# Designing a minibinder against a response regulator receiver domain

The target is a response regulator receiver domain protein from Actinomycetota, and the sequence shown may be just one domain of it.

Target sequence: MSTKYRVLIVDDEPDVLLSLRVILEAAGFEPSLAADGETALRRIDEQPLDVVLLDIMMPVLDGWFVLAELQGRAVRPQVIVCSAKTADADRERALNLGAAAYVTKPYSPDDLIAKIHTVLAQGQAHVTV

Starting minibinder, 86 residues: SERRRRVARRIARLYFAYERRFRRARDDDDDDDDDDDDDDDDYSTLYLRLTFLDFALKIIDENDGRLDDDVLDDFEPVLDRYEALL

Folding the sequences together gives this model.
């Protein structure tokens, strides 16, 4: 039985989607991709997901809209917000909307993988033995 | 295997090329005027490419003869794109 955690990568930049998919697969995760907010919400509705890596700066439906939509759901994935913005107000807004973590760009693969594990451990308490 | 060595060599060449571009972009930020027009996406993208190449090389180094061809199959499309973008 597979125990791979399912991670949705949400970012409108093709280079990010391509590279992170390979990184997360190599790290033992099961990634899926969304290039915009509407697709992200559709993916979240279609399948159970453990973590969403959510870029805020996207056209049309931005990451703020996606994050707010998830707040009203009884079962939702853990959201890690990824943003180039370093303002305290943006971090506070993300956390107030229910994000589990906030990661500033640029980030390394190792840093991102570690953050995902931290968020998963906080959500499941008994995963790490 | 010969494929593993070929892929590792390709990663090393791309790493050197992107390290030069990243270092120039970083050094220009440090020494530029206070009005820096560099695109954050370009800087973040160069960082991701460089750290991906380092990550991939570690995977190849750490697998003593147990590296699946599926892993190399996954790496090569990314390397193709990185090479095309140089």
């Amino acid at each position: 039985m597979s125990t791979k955690y399912r991670v949705l990568i949400v970012d409108d930049e093709p280079d990010v989607l391509l590279s992170l998919r390979v990184i997360l697969e190599a790290a033992g995760f099961e990634p899926s991709l969304a290039a915009d907010g509407e697709t992200a919400l559709r993916r979240i509705d279609e399948q159970p997901l453990d973590v969403v890596l959510l870029d805020i700066m996207m056209p049309v439906l931005d990451g703020w809209f996606v994050l707010a939509e998830l707040q009203g759901r009884a079962v939702r994935p853990q959201v890690i917000v990824c943003s180039a913005k370093t303002a305290d107000a943006d971090r506070e807004r993300a956390l107030n909307l229910g994000a589990a973590a906030y990661v500033t760009k640029p980030y390394s693969p190792d840093d991102l993988i570690a953050k995902i594990h931290t968020v998963l451990a906080q959500g499941q308490a008994h995963v790490t033995v | 295997s010969e494929r593993r060595r070929r892929v590792a060599r390709r990663i090393a060449r791309l790493y050197f090329a992107y390290e030069r571009r990243f270092r120039r972009a970083r050094d220009d930020d440090d020494d530029d005027d206070d009005d820096d027009d560099d695109d954050d996406d370009d800087y973040s993208t160069l960082y991701l490419r460089l750290t991906f190449l380092d990550f991939a090389l570690k995977i190849i180094d750490e697998n003593d003869g147990r590296l699946d061809d599926d892993v190399l199959d996954d790496f090569e499309p990314v390397l193709d794109r990185y090479e095309a973008l140089l």

The site on the target combines a helical face, running from D15 to A26, with the K105 to S108 loop and the helical P109 and D110 beyond it. The binder approaches with its helices 2 and 3. All structures and binding effects here are computed rather than measured, so they may be mistaken.

Each variant is built on, and compared with, the best design so far, called the template. Mutations always refer to the binder.

1. What do T51V and F55P do together in helix 2? They are predicted to be strongly deleterious, and no reliable binding arrangement emerges. In the template, T51 rests on the target's S108 and P109, while F55 covers its nonpolar I23, A26, P109 and I113. Proline removes the ring and tends to break helices, making it the likelier cause, though neither mutation is tested alone.

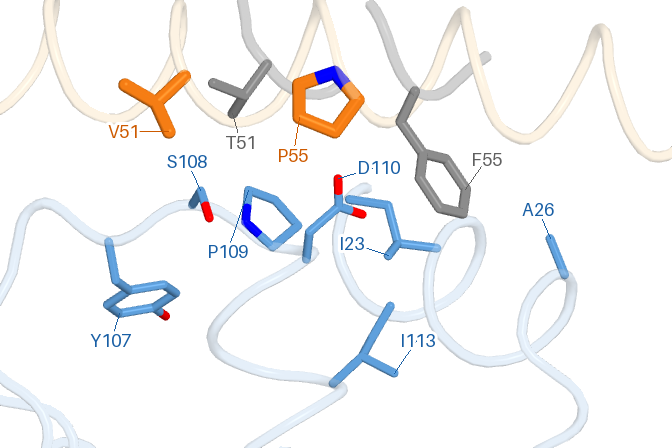
F55P and T51V near the target's I23, A26, S108 and P109, with old side chains in gray, new ones in orange and target residues in blue. The close-ups each come from a single predicted structure, whose polar contacts are dashed; the text goes by what most predictions agree on, which may be fewer bonds.

2. How does D30E, in a loop, fare with Y47R in helix 2? The pair is predicted to destabilize the complex severely, leaving the binder's placement uncertain. D30 has no lasting contact with the target, whereas Y47 lies against its P106, Y107 and S108. A flexible, charged arginine may be a poor substitute for a flat ring on this loop.

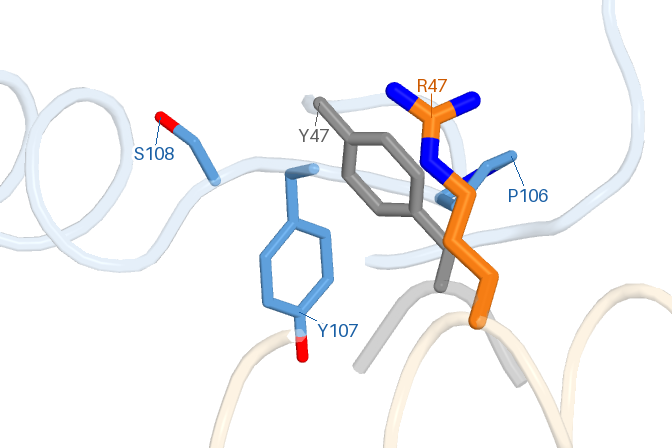
Y47R beside the target's P106, Y107 and S108.

3. What follows from S44I in helix 2 and D74R in helix 3? This variant is predicted to be deleterious. I44 touches the target's K105, as serine does. D74 sits against the target's V22 and near the like charge of E25; R74 forms a salt bridge with E25 but leaves V22 and approaches the positive R21. The charge reversal may simply exchange one repulsion for another.

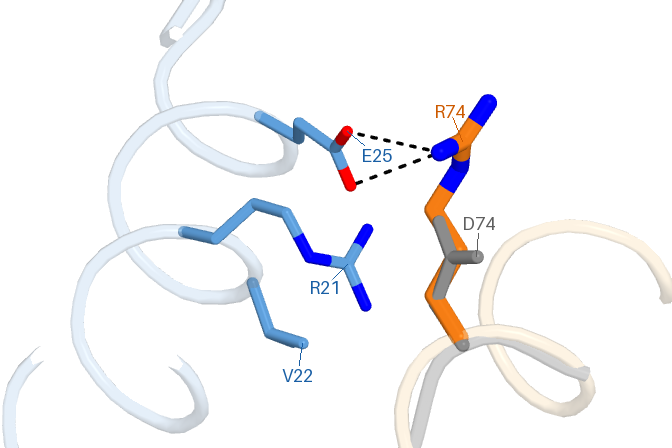
D74R with the target's R21, V22 and E25.

4. What happens with Y47H and F55L, both in helix 2? A large destabilization is predicted, with no dependable model of the complex. Histidine offers the target's P106 loop a smaller, more polar ring, and leucine offers its I23 and P109 less surface than phenylalanine. Either could weaken the packing.

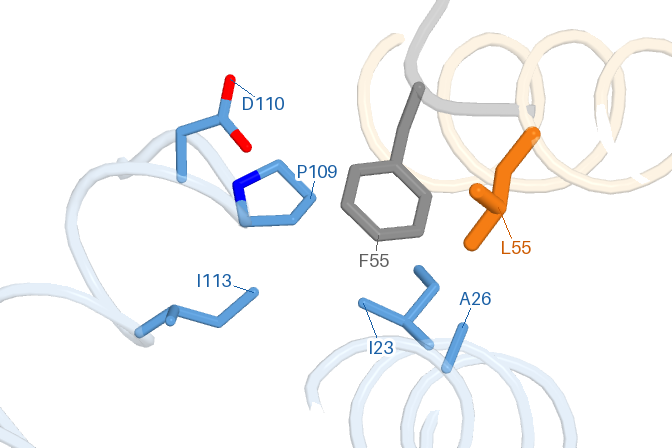
F55L facing the target's I23, A26, P109 and I113.

5. How does F55H combine with D74N? The combination is predicted to be highly deleterious, and the binder finds no well-defined position. N74 removes a negative charge near the target's E25, but also near its oppositely charged R21. H55 brings polar nitrogens to a nonpolar patch, a plausible but unisolated cause.

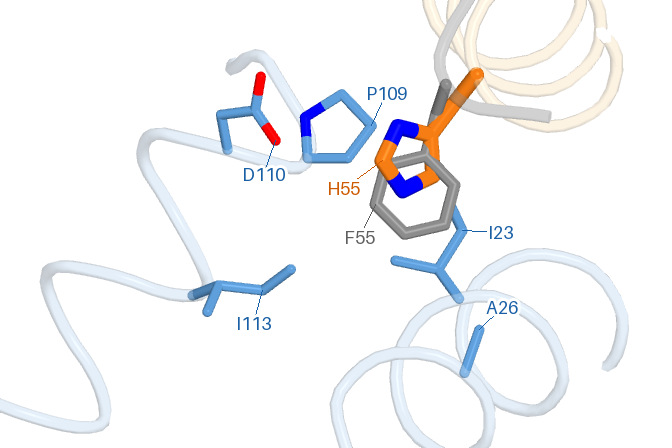
F55H near the target's I23, A26, P109 and I113.

6. What is the effect of F52Q in helix 2 with R81V in helix 3? Together they are predicted to destabilize the complex greatly, and its geometry becomes uncertain. In the template, F52 covers the target's S19, V22 and I23, while R81 pairs with its D15 and leans on L18. The variant gives up both an aromatic ring and a salt bridge, so their effects cannot be separated here.

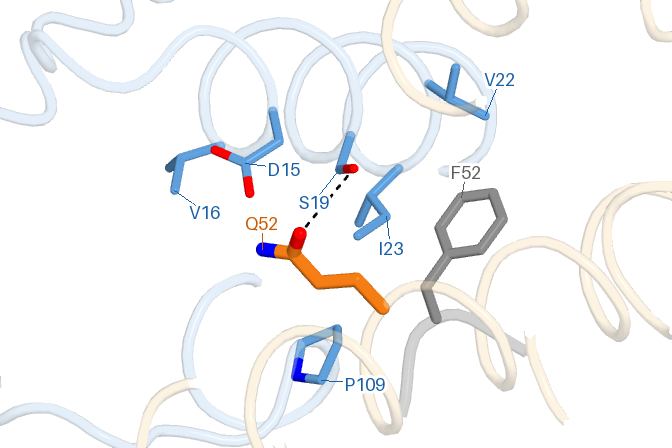
F52Q with the target's S19, V22 and I23.

7. What does the loop mutation D40A do? It is predicted to be neutral. Neither aspartate nor alanine keeps steady contact with the target, so removing this charge appears to matter little.

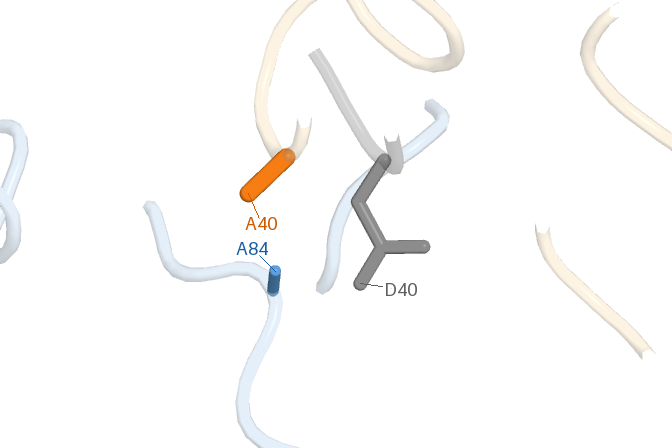
D40A shown with the target's A84.

8. And T51S, in helix 2? The predicted effect is again neutral. Threonine touches the target's S108 and P109, while serine retains only P109. The methyl group that distinguishes them seems dispensable.

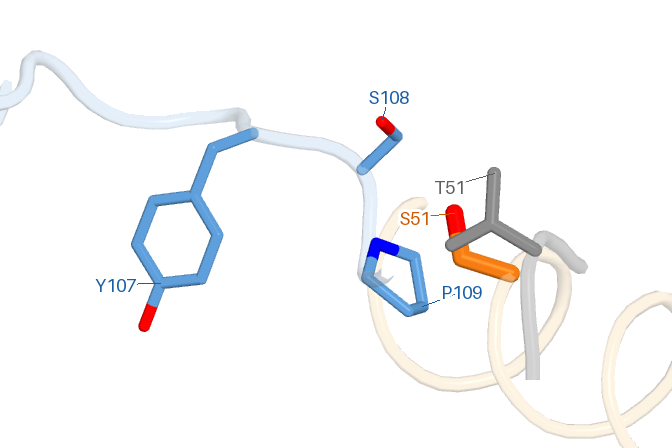
T51S beside the target's Y107, S108 and P109.

9. What comes of Y47L together with V78T in helix 3? They are predicted to be strongly deleterious, yielding no trustworthy arrangement. Leucine removes the ring that lies along the target's P106 loop. Threonine keeps the shape of V78 but introduces a hydroxyl where valine meets the target's L18 and V22, which may be costly to bury.

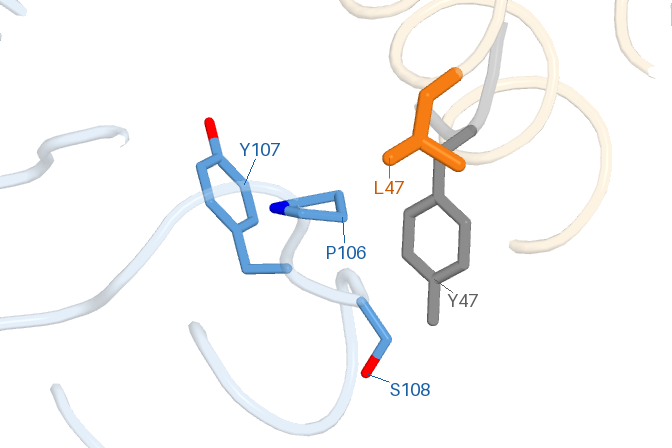
Y47L next to the target's P106, Y107 and S108.

10. How do F55A and V78I behave as a pair? The complex is predicted to be heavily destabilized, with the binder's position unresolved. Alanine cannot cover the target's I23, A26, P109 and I113 as F55 does. Isoleucine adds just one carbon near the target's L18 and V22, so the missing ring is the more likely explanation.

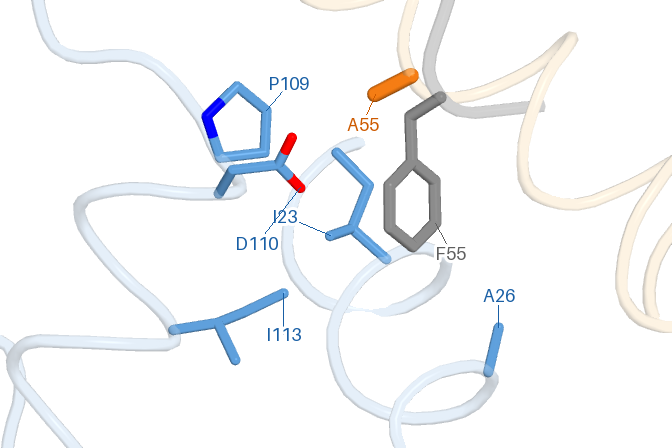
F55A opposite the target's I23, A26, P109 and I113.

11. What if Y47L is paired with P77Q in helix 3? This is predicted to be deleterious, though less so than variant 9, and again no clear binding arrangement appears. P77 only grazes the target's L18. Both variants lose the Y47 ring, which suggests, without proving, that leucine suits the target's loop poorly.

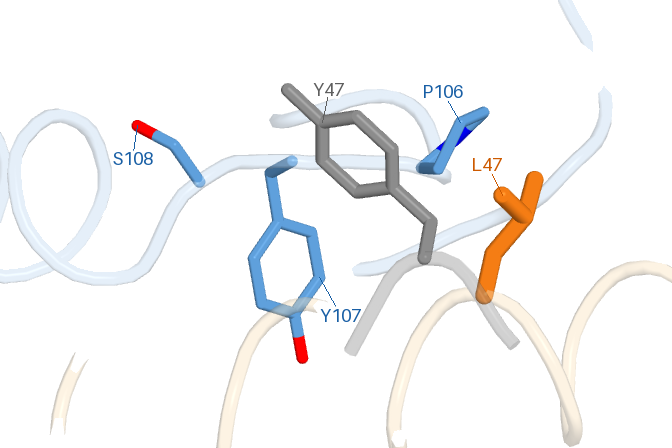
Y47L with the target's P106, Y107 and S108.

12. What does Y82K do in helix 3? On its own it is predicted to be severely deleterious, and the complex cannot be modelled with confidence. Y82 makes a hydrogen bond to the target's S19. Lysine can also donate hydrogen bonds, so the rigid ring and the way it positions its hydroxyl probably matter.

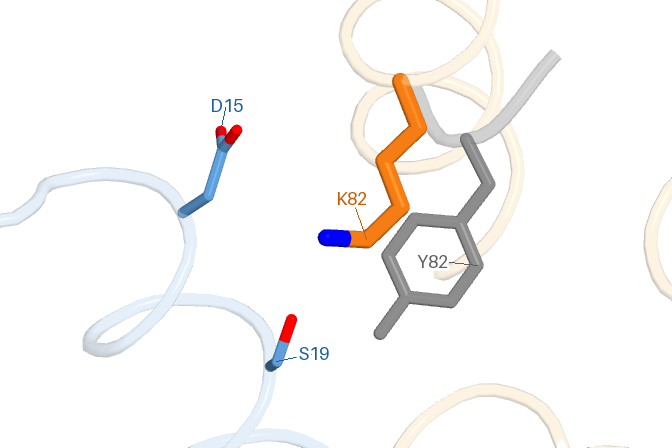
Y82K near the target's D15 and S19.

13. How does S44F fare in helix 2? It is predicted to destabilize the complex. F44 extends serine's contact with the target's K105 to P106 and Y107, and binder R81 now reaches the target's P14. However, the binder's Y47, F55 and V78 lose the target's Y107, P109 and V22, respectively. The bulky ring seems to shift the binder, gaining local packing at a cost elsewhere.

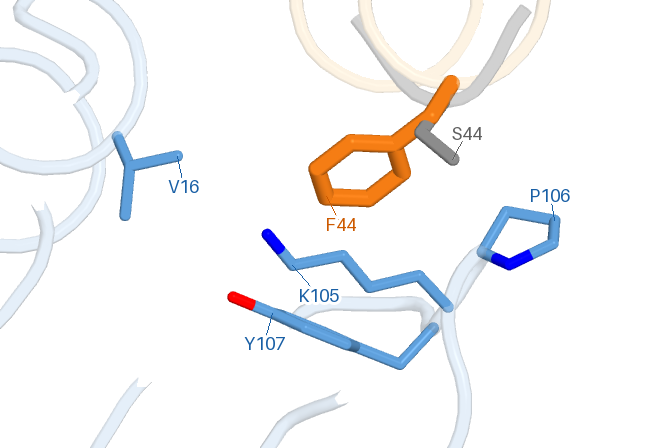
S44F alongside the target's K105, P106 and Y107.

14. What results from Y47F with Y82H? The pair is predicted to be very deleterious, with no settled placement of the binder. F47 keeps the ring that faces the target's P106 loop but lacks the hydroxyl. The shorter H82 may not reach the target's S19. Variant 12 makes position 82 a reasonable suspect, although F47 may contribute.

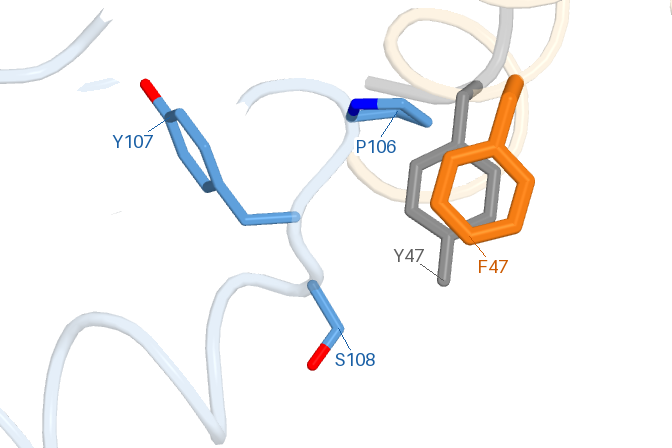
Y47F by the target's P106, Y107 and S108.

15. What do L48Q and F55W do together in helix 2? They are predicted to be beneficial, and this variant becomes the template. L48 packs against the target's V16 and S19, whereas Q48 turns to P106 and Y107 and hydrogen bonds to the Y107 backbone. W55 keeps the target's I23, A26 and P109, and exchanges I113 for V22. Elsewhere, binder D74 leaves the target's V22 and forms a salt bridge with R21, and binder V78 reaches the target's S19. The binder's Y47 and T51 lose the target's Y107 and P109, respectively. Both the new hydrogen bond and the broader ring could help, but neither can take sole credit.

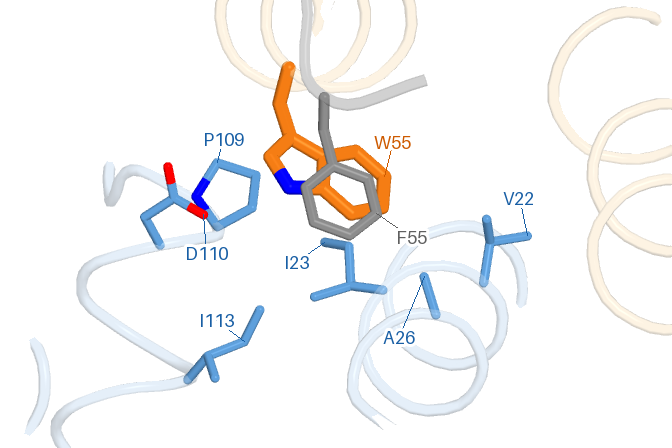
F55W with the target's V22, I23, A26 and P109.

16. What is the effect of P77Y and V78N in helix 3? They are predicted to destabilize the complex sharply, and no reliable arrangement remains. P77 just brushes the target's L18 and R21, while V78 now rests on its L18 and S19. Tyrosine may crowd this edge, and asparagine replaces a nonpolar contact with a polar amide.

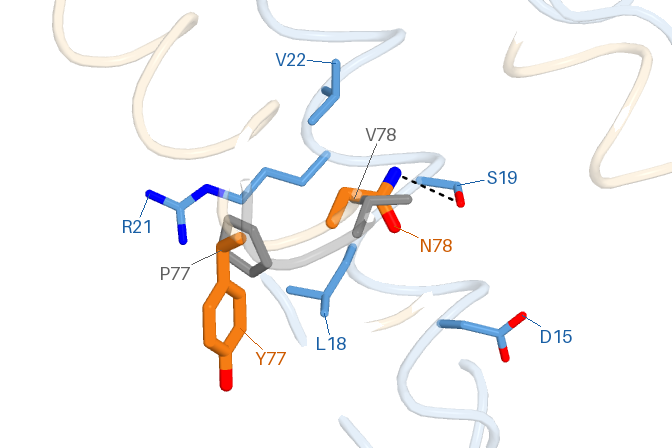
P77Y and V78N near the target's L18, S19, R21 and V22.

17. What does R81V do by itself? It is predicted to stabilize the complex and is carried forward. In this template, R81 has lost its original salt bridge and only skims the target's P14, D15 and L18. V81 packs against D15, so a compact side chain may fit better than a long, loosely engaged one. Variant 6 also contains R81V, but alongside F52Q and in a template where the bridge is intact.

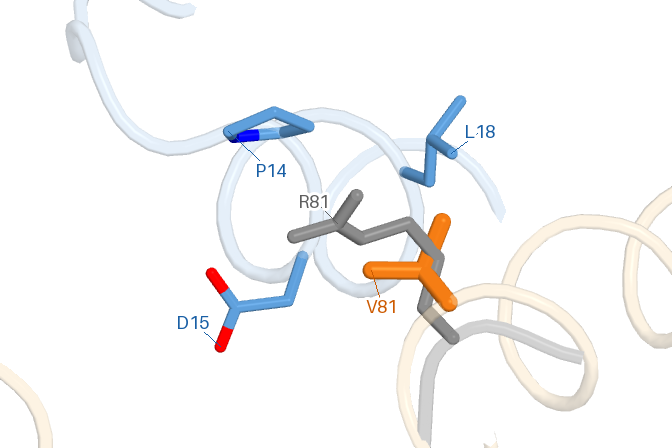
R81V beside the target's P14, D15 and L18.

The best design carries L48Q, F55W and R81V. It is predicted to be far more favorable than the starting design, with a confidently modelled interface.

Final sequence: SERRRRVARRIARLYFAYERRFRRARDDDDDDDDDDDDDDDDYSTLYQRLTFLDWALKIIDENDGRLDDDVLDDFEPVLDVYEALL

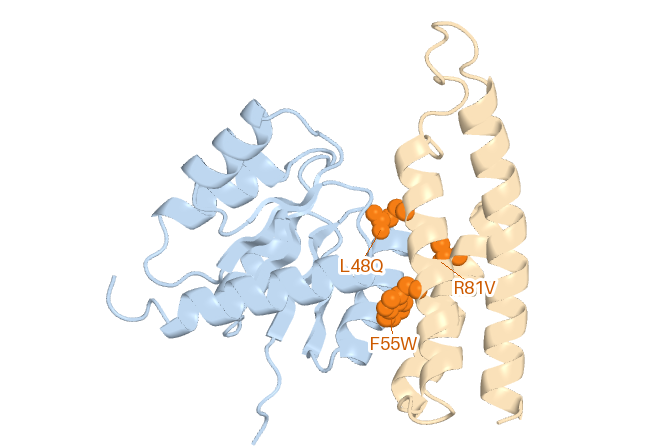
The whole final complex, with the target in pale blue, the binder in pale orange and side chains that differ from the start as orange spheres.

For this target, the predictions favor large aromatic side chains over the nonpolar patch formed by its V22, I23, A26 and P109. The binder's F52 and W55 fill this role, supported by F75, and in the final model W55 also hydrogen bonds to the target's D110. Along the target's loop, they favor binder Y47 against P106 and Q48 bonded to the Y107 backbone, with a small residue at 44 and threonine or serine at 51.

Along the target's helix, they favor the binder's R49 and D74 paired with D15 and R21, respectively, and a nonpolar V78 against L18. The binder's V81, Y82 and L85 gather around the target's D15, with Y82 now packing there instead of bonding to S19.

The clearest things to avoid are lysine at binder position 82 and phenylalanine at 44. Smaller or more polar residues at 52 and 55, polar residues at 78, arginine at 74 and replacements for Y47 also look unfavorable, though that evidence comes only from paired mutations.